# A nanobody against a bacterial ArsR-family regulator

Let us begin with the surface that the binder covered. It was a patch of helices, strands and connecting loops, running from the N-terminal region across the middle of the target, a putative bacterial transcriptional regulator of the ArsR family. The binder was a nanobody, or VHH.

The target sequence: MNDKDAVSLFDALAQESRLAIFRLLVRGGSSGMNASTVAERLSIPAPTLSFHLRTLCQCGLVDVQRKGRFMIYRANISLVTELTGFLLENCCAESPGEPCLSPEVVQDRKEKKETS

The starting nanobody: EVQLVESGGGLVQPGGSLRLSCAASGFTFKFRVMGWFRQAPGQEREFVALISSSGSSTDYEDSAKGRFTISRDNAKNTVYLQMNSLKPEDTGVYFCAAAGKESRSTEDYQYWGQGTQVTVSS

Modelled complex:
């Protein structure tokens, strides 16, 4: 991911309705939501919602699964994780010795090369 | 407007090779998983291969393993399928498709091309 990619993703989210749609779909998880549910929950007219969903889909923030006659929309969580990781990469690199990130790191392995 | 345009199909003898290309526009190609599916006459579209958005992960249907190689060039918005050691059973229309996640199911692919014909004739 580069600066241009990040700007494009932020630009897609820089609209009140699109941000609300994305956050609602995040709460929907892997099950997703159909368009009528999203429109009802957010009180957004169907044509306006369709335009916003297209924008979110085309940039990759939302994906679609066809389930019978329904289109199920889901938030792309891994892309957002990649975006936030991009923003924070090289944290404090210009401040030697400073711990910049204080993430709680989930350890998948029992061994570390360094003991702390 | 989203477009996926396949090319490189044709008639080839058994044991021959073809390289399919798919040019993408209208969406952010580098953020999509890309896949190839094929459809023989009277059959449903069947999974052939997929490649992750970065190109770091690939998956193949069993008969394609060792014969087919999927690749992508994110700078050119293009995905490729190199098909070697072609067999008559590889005959069909080959479709390029884009998804938000790795999947063998056509239902997870939002964007589809019109297809390119591959015929392997003895």
């Amino acid at each position: 991911m580069n600066d241009k990619d990040a700007v494009s993703l932020f630009d897609a989210l820089a609209q009140e309705s699109r941000l609300a749609i994305f956050r609602l779909l995040v709460r929907g998880g892997s099950s997703g939501m159909n368009a009528s549910t999203v429109a009802e929950r957010l009180s957004i007219p169907a044509p306006t919602l369709s335009f916003h969903l297209r924008t979110l889909c085309q940039c990759g923030l939302v994906d679609v699964q066809r389930k019978g006659r329904f289109m199920i929309y889901r938030a792309n969580i891994s892309l957002v994780t990649e975006l936030t990781g991009f923003l924070l990469e090289n944290c404090c690199a210009e401040s030697p010795g400073e711990p910049c990130l204080s993430p709680e790191v989930v350890q998948d392995r029992k061994e570390k090369k360094e003991t702390s | 407007e989203v477009q996926l345009v396949e090319s490189g199909g044709g008639l080839v003898q058994p044991g021959g090779s073809l390289r399919l290309s798919c040019a993408a526009s209208g969406f952010t190609f580098k953020f999509r998983v890309m896949g190839w599916f094929r459809q023989a006459p009277g059959q449903e579209r069947e999974f052939v291969a997929l490649i992750s958005s970065s190109g770091s992960s690939t998956d193949y249907e069993d008969s394609a393993k060792g014969r087919f190689t999927i690749s992508r060039d994110n700078a050119k918005n293009t995905v490729y399928l190199q098909m070697n050691s072609l067999k008559p059973e590889d005959t069909g229309v080959y479709f390029c498709a884009a998804a938000g996640k790795e999947s063998r199911s056509t239902e997870d692919y939002q964007y589809w091309g019109q297809g390119t014909q591959v015929t392997v004739s003895s």

Residues are numbered sequentially along each chain, without an antibody numbering scheme. Every structure and outcome here came from a computational model, so treat them as plausible but untested predictions.

At the start, the nanobody's CDR1 loop lay against the largely helical side of the patch, meeting target M1, D5, L9, C57, Q58, C59 and L79. Its CDR3 loop reached the strands, around target V64, Q65, R66 and R74. Each candidate made one change to the running best and was compared with it.

## R32G

The first candidate, R32G in CDR1, was predicted to bind far worse than the starting design. The arginine had made a hydrogen bond to the backbone of target C57, and with glycine the model could not place the nanobody reliably. Glycine has no side chain to offer such a bond and also loosens a loop, so either effect may have contributed.

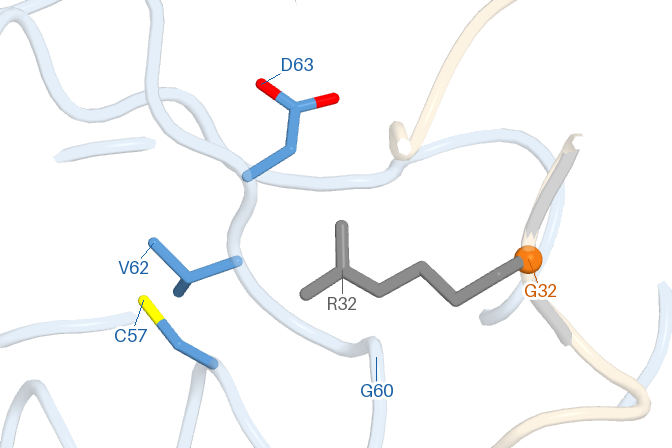
R32G laid onto the earlier pose, with the old side chain in gray, the new residue in orange, and target C57, G60, V62 and D63 in blue. These views use one predicted model apiece and draw its polar contacts as dashes; the discussion ignores those that don't recur across predictions.

## Y111F

Over in CDR3, Y111F left predicted binding about the same. The tyrosine had only grazed target C57 and Q58, and the phenylalanine still brushed C57. The hydroxyl group apparently contributed little at this marginal contact, and the starting design remained the running best.

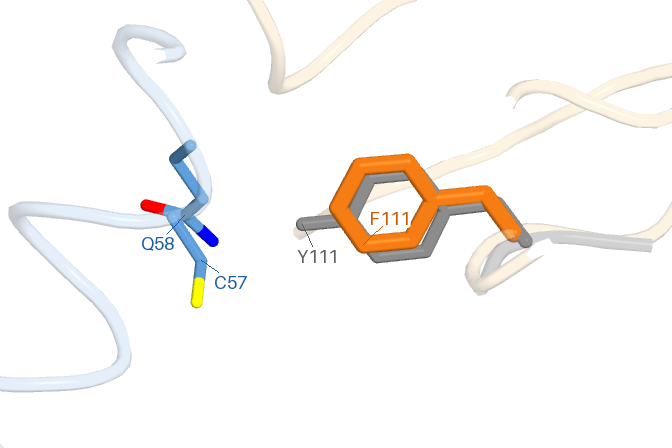
Y111F beside target C57 and Q58.

## E107H

E107H, also in CDR3, was computed to be strongly unfavorable. The glutamate had been joined to target R66 by a hydrogen bond between their backbones, whereas the histidine candidate had no dependable binding arrangement. Histidine has the same backbone groups, so that contact alone did not explain the loss.

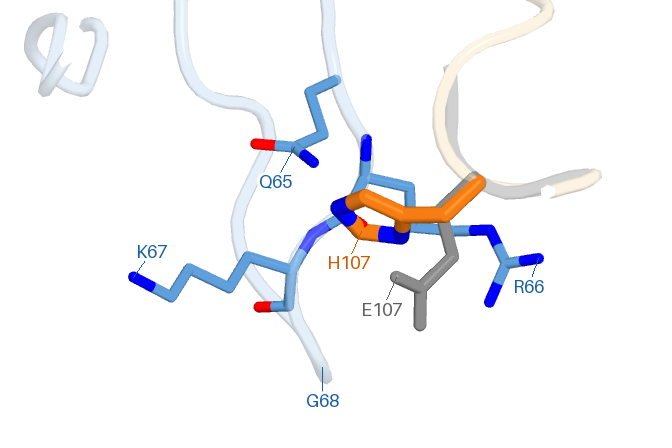
E107H superimposed on the earlier pose, with target Q65, R66, K67 and G68.

## D108I

One position along, D108I was predicted to impair binding. The aspartate had rested against target Q65, hydrogen-bonded to it, and formed a salt bridge with target R74. With isoleucine, the nanobody's placement became uncertain. A branched, oily side chain may have been a poor fit among these polar neighbors, although this candidate could not separate that from the loss of charge.

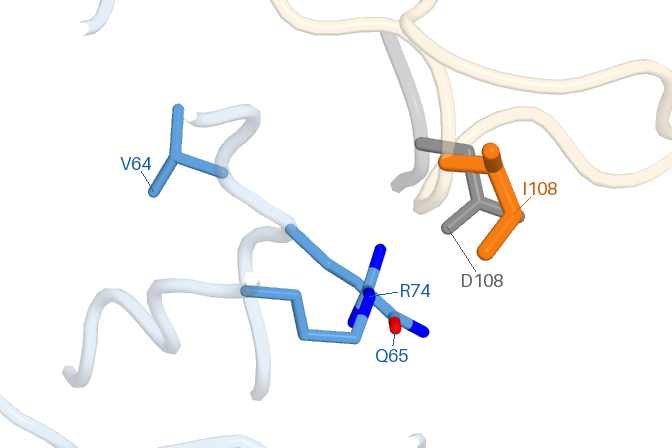
D108I with target V64, Q65 and R74.

## Q110A

Trimming another CDR3 side chain, through Q110A, was predicted to destabilize the complex greatly. The glutamine had lain against target C57 and V64, and with alanine no trustworthy pose emerged. A lone methyl group was probably too short to reach the target from this position.

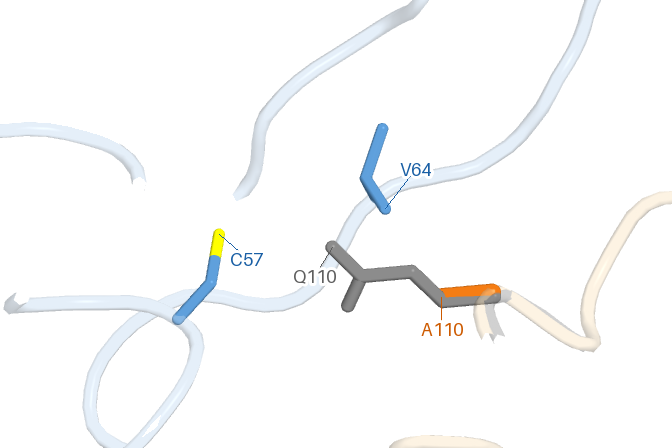
Q110A near target C57 and V64.

## R32H

Back in CDR1, R32H was predicted to improve binding. Histidine kept the hydrogen bond that arginine had made to the backbone of target C57, while binder Q110 lost its packing against that same residue. The contacts did not make the gain obvious, but a compact ring may have supplied the bond with less flexibility to restrain. R32H was carried forward as the running best.

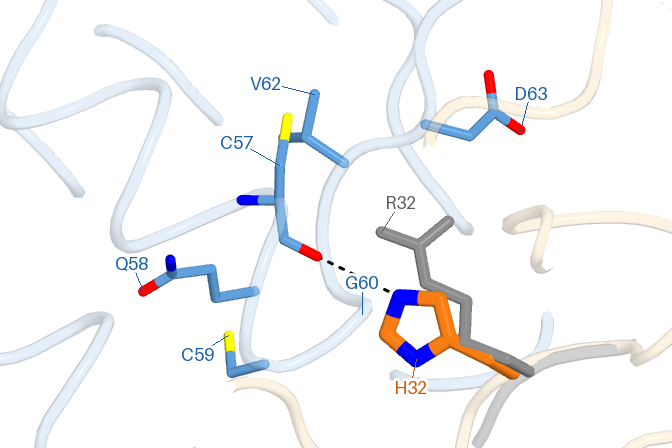
R32H among target C57, Q58, C59, G60, V62 and D63.

## E107S on the R32H design

Adding E107S in CDR3 gave a candidate that was inferior by the score. The backbone hydrogen bond to target R66 disappeared, the nanobody adopted a different pose, and the serine made only glancing contact with target R74. Because the whole binder had moved, the loss was hard to assign to any one interaction.

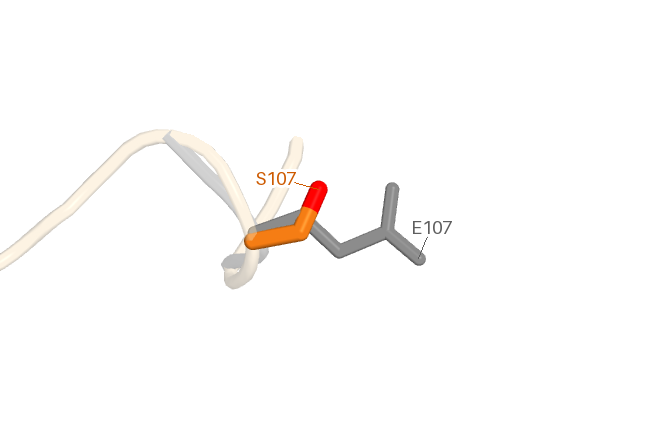
E107S with the old binder laid onto the new pose, and no target residue near enough to draw.

## F31L

With F31L in CDR1, the nanobody was predicted to bind much worse. The phenylalanine had nestled against target M1, D5, L9 and L79, a mostly hydrophobic cluster, and the leucine candidate could not be positioned with confidence. Notice that leucine is hydrophobic too. The site therefore seemed to need something more, perhaps the size and flat face of an aromatic ring.

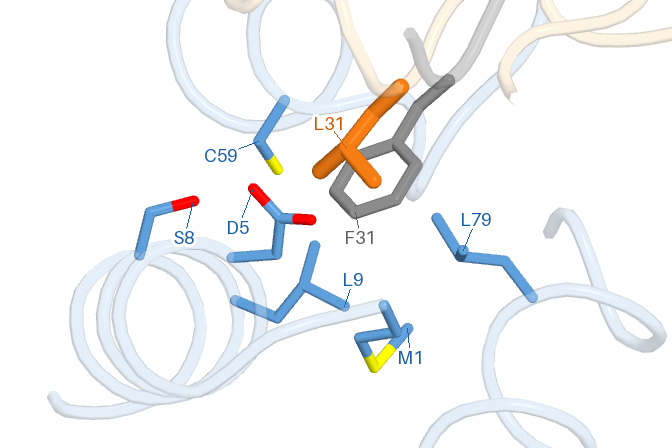
F31L with target M1, D5, S8, L9, C59 and L79.

## Q110E

Q110E, which turned a CDR3 amide into an acid, was computed to be highly unfavorable. The glutamine had packed against target V64. In a shifted pose, the glutamate lay against target D63 and R74, forming a salt bridge with R74 and a backbone hydrogen bond to target Q65, but also bringing its negative charge close to that of D63.

Now follow the shift into CDR1. Binder F31 gained a backbone hydrogen bond to target N76, and binder H32 gained packing and a hydrogen bond with target D63. However, binder F27 came off target Q58, and binder T28 lost both its backbone bond to Q58 and its packing against target C59. The new contacts apparently did not make up for those losses and the charge repulsion.

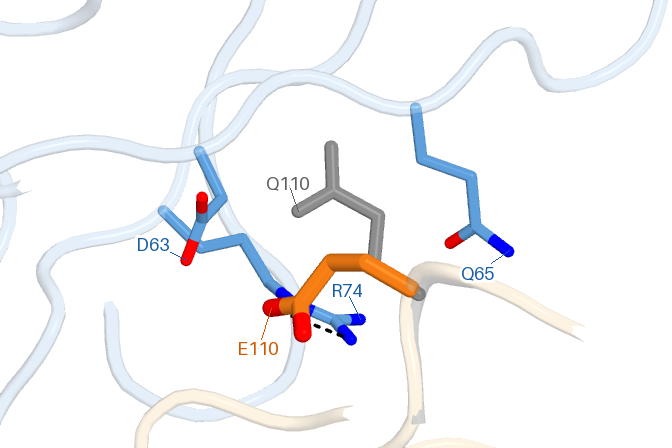
Q110E with target D63, Q65 and R74, the old binder superimposed on the new pose.

## Q110M

At the same position, Q110M was predicted to stabilize the complex. Where glutamine had leaned on target V64, methionine leaned on target D63. Being long, flexible and uncharged, it plausibly filled space that alanine could not, without the repulsion that glutamate introduced. The running best became R32H/Q110M.

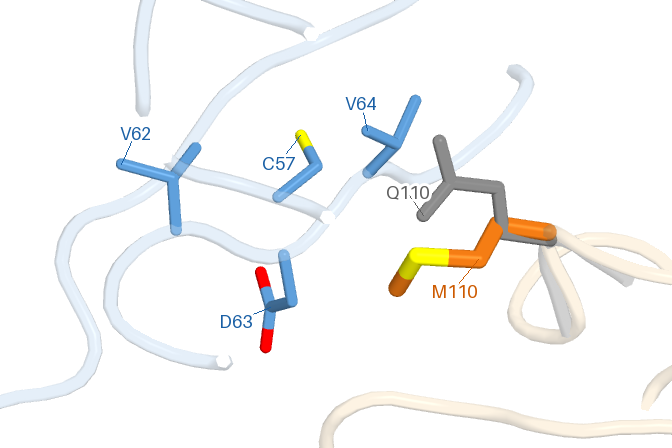
Q110M alongside target C57, V62, D63 and V64.

## G26Y

G26Y, at the start of CDR1, was predicted to bind worse. The glycine had just skimmed target Q58. The tyrosine found no lasting contact with the target, and the nanobody sat in a different pose. Glycine permits backbone shapes that other residues resist, so the change may have disturbed the loop.

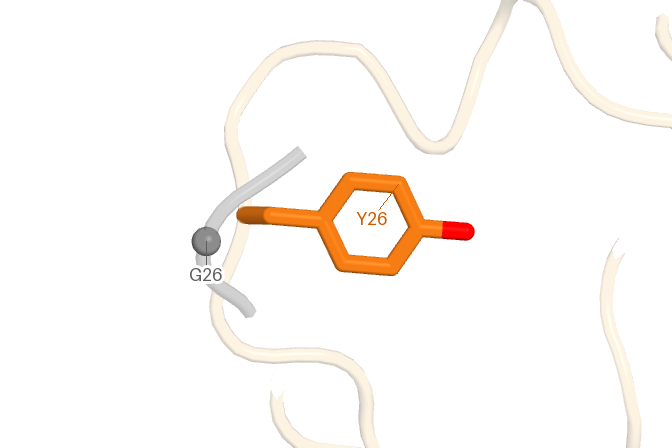
G26Y with the old binder placed on the new pose, and no target residue within drawing distance.

## E107S on the R32H/Q110M design

E107S came up again, now with methionine at binder position 110, and was computed to be roughly neutral. The glutamate had both packed against target R66 and bonded to it backbone to backbone. Serine gave up the packing but kept the bond, suggesting that the main chain mattered more here. The same change had thus fared differently in two backgrounds. The running best kept E107.

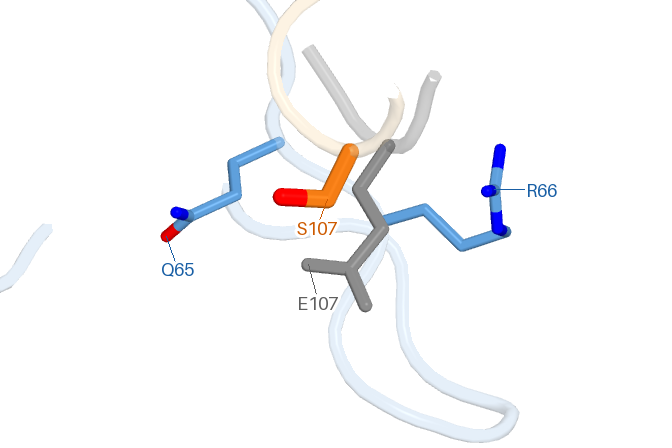
E107S next to target Q65 and R66.

## K30Y

In CDR1, K30Y was predicted to impair binding severely. The lysine had lain along target D5 and formed a salt bridge with it, and with tyrosine the model settled on no convincing complex. A bulky neutral ring was probably a poor substitute for a flexible, positively charged chain facing an acid.

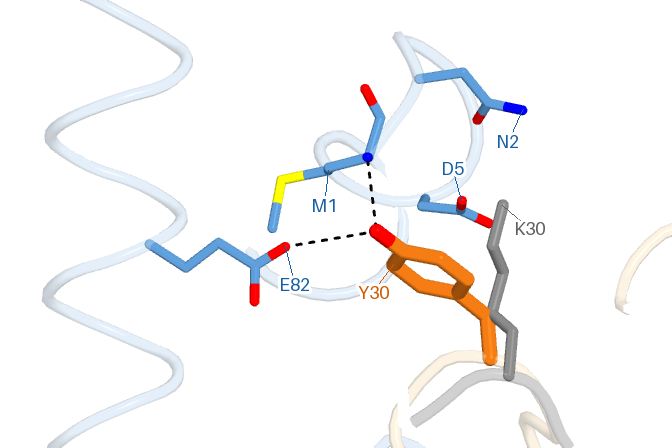
K30Y with target M1, N2, D5 and E82.

## D108A

By the score, D108A in CDR3 was about level with the running best. Alanine still touched target Q65, although the hydrogen bond to Q65 and the salt bridge to target R74 were gone. Those polar contacts therefore looked dispensable in this design. Isoleucine's earlier penalty may have come from its shape, though the background had also differed. D108 stayed.

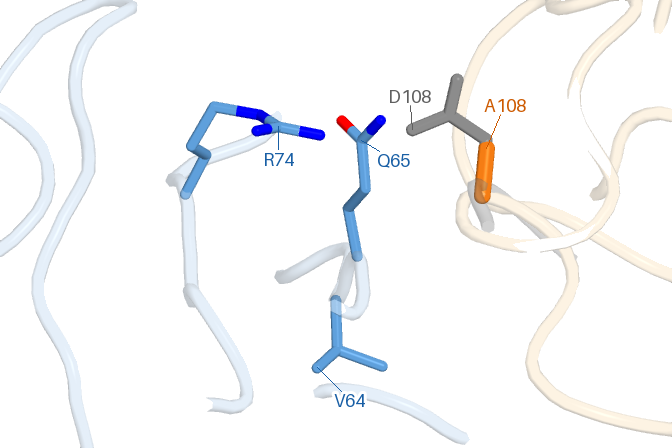
D108A beside target V64, Q65 and R74.

## K101R

K101R, exchanging one basic CDR3 residue for another, was superior by the score. The lysine had packed against target R74 despite their shared positive charge. Arginine stayed against R74 and added a salt bridge to target D63. Its longer reach and broad guanidinium group likely made that pairing possible. The change joined the running best.

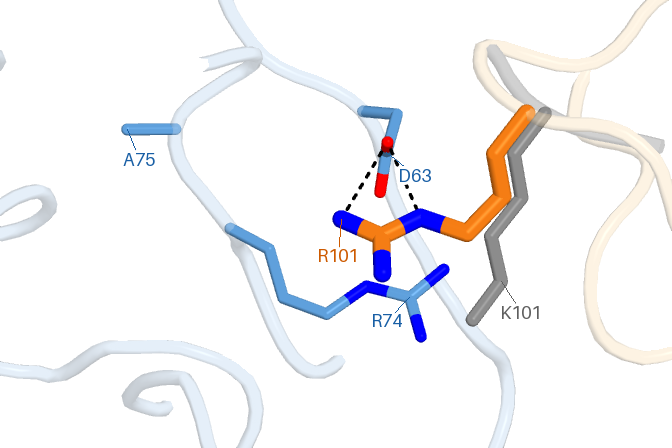
K101R with target D63, R74 and A75.

## K30H

K30H in CDR1 was predicted to destabilize the complex markedly. Histidine still packed against target D5, but a hydrogen bond replaced the lysine's salt bridge. Histidine is mostly uncharged near neutral pH, so this result, together with the tyrosine candidate, pointed to positive charge as the likely requirement. K30 was retained.

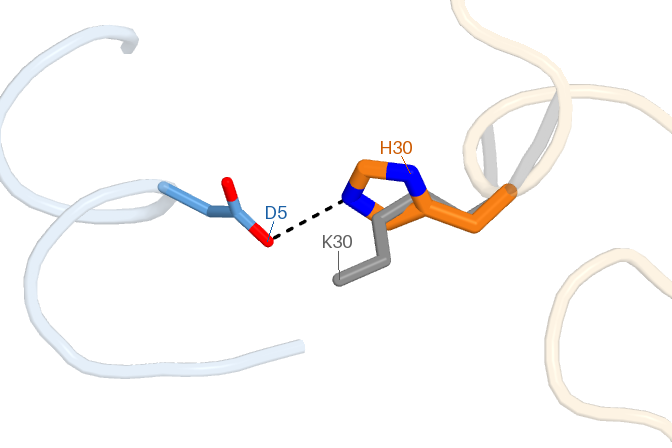
K30H and target D5, with the old binder laid onto the new pose.

## R32H/K101R/Q110M

The best design overall carried R32H/K101R/Q110M. It was predicted to bind far better than the starting nanobody, and its interface was modelled with confidence.

Its sequence: EVQLVESGGGLVQPGGSLRLSCAASGFTFKFHVMGWFRQAPGQEREFVALISSSGSSTDYEDSAKGRFTISRDNAKNTVYLQMNSLKPEDTGVYFCAAAGRESRSTEDYMYWGQGTQVTVSS

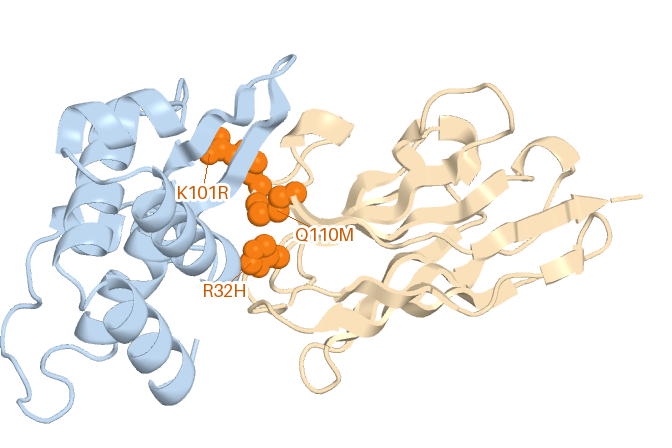
The whole final complex, with the target in pale blue, the binder in pale orange, and the R32H/K101R/Q110M side chains as orange spheres.

## What this target wanted from a binder

So what should you take away? On the helical side, the predictions favored a closely matched CDR1. That meant a positive K30 opposite target D5, an aromatic F31 against target M1, L9 and L79, and a hydrogen-bond donor at binder position 32 for the backbone of target C57, with histidine preferred to arginine. Binder V2, F27 and T28 also met target Q58, and T28 met C59, but those positions were never varied.

On the strand side, the predictions favored arginine at binder position 101 to pair with target D63, and a long, uncharged methionine at 110 to pack against it. Binder position 107 contributed a backbone bond to target R66 and accepted serine only in the design where that bond survived. Alanine at binder position 108 and phenylalanine at 111 were tolerated without gain.

The changes to avoid in the binder, by these predictions, were removing the charge at 30, replacing the ring at 31 with leucine, cutting back the side chains at 32 or 110, and placing an acid at 110 near target D63. Tyrosine at 26, histidine at 107 and isoleucine at 108 were also disfavored. Overall, the model preferred changes that preserved the CDR1 contacts and improved the fit around target D63.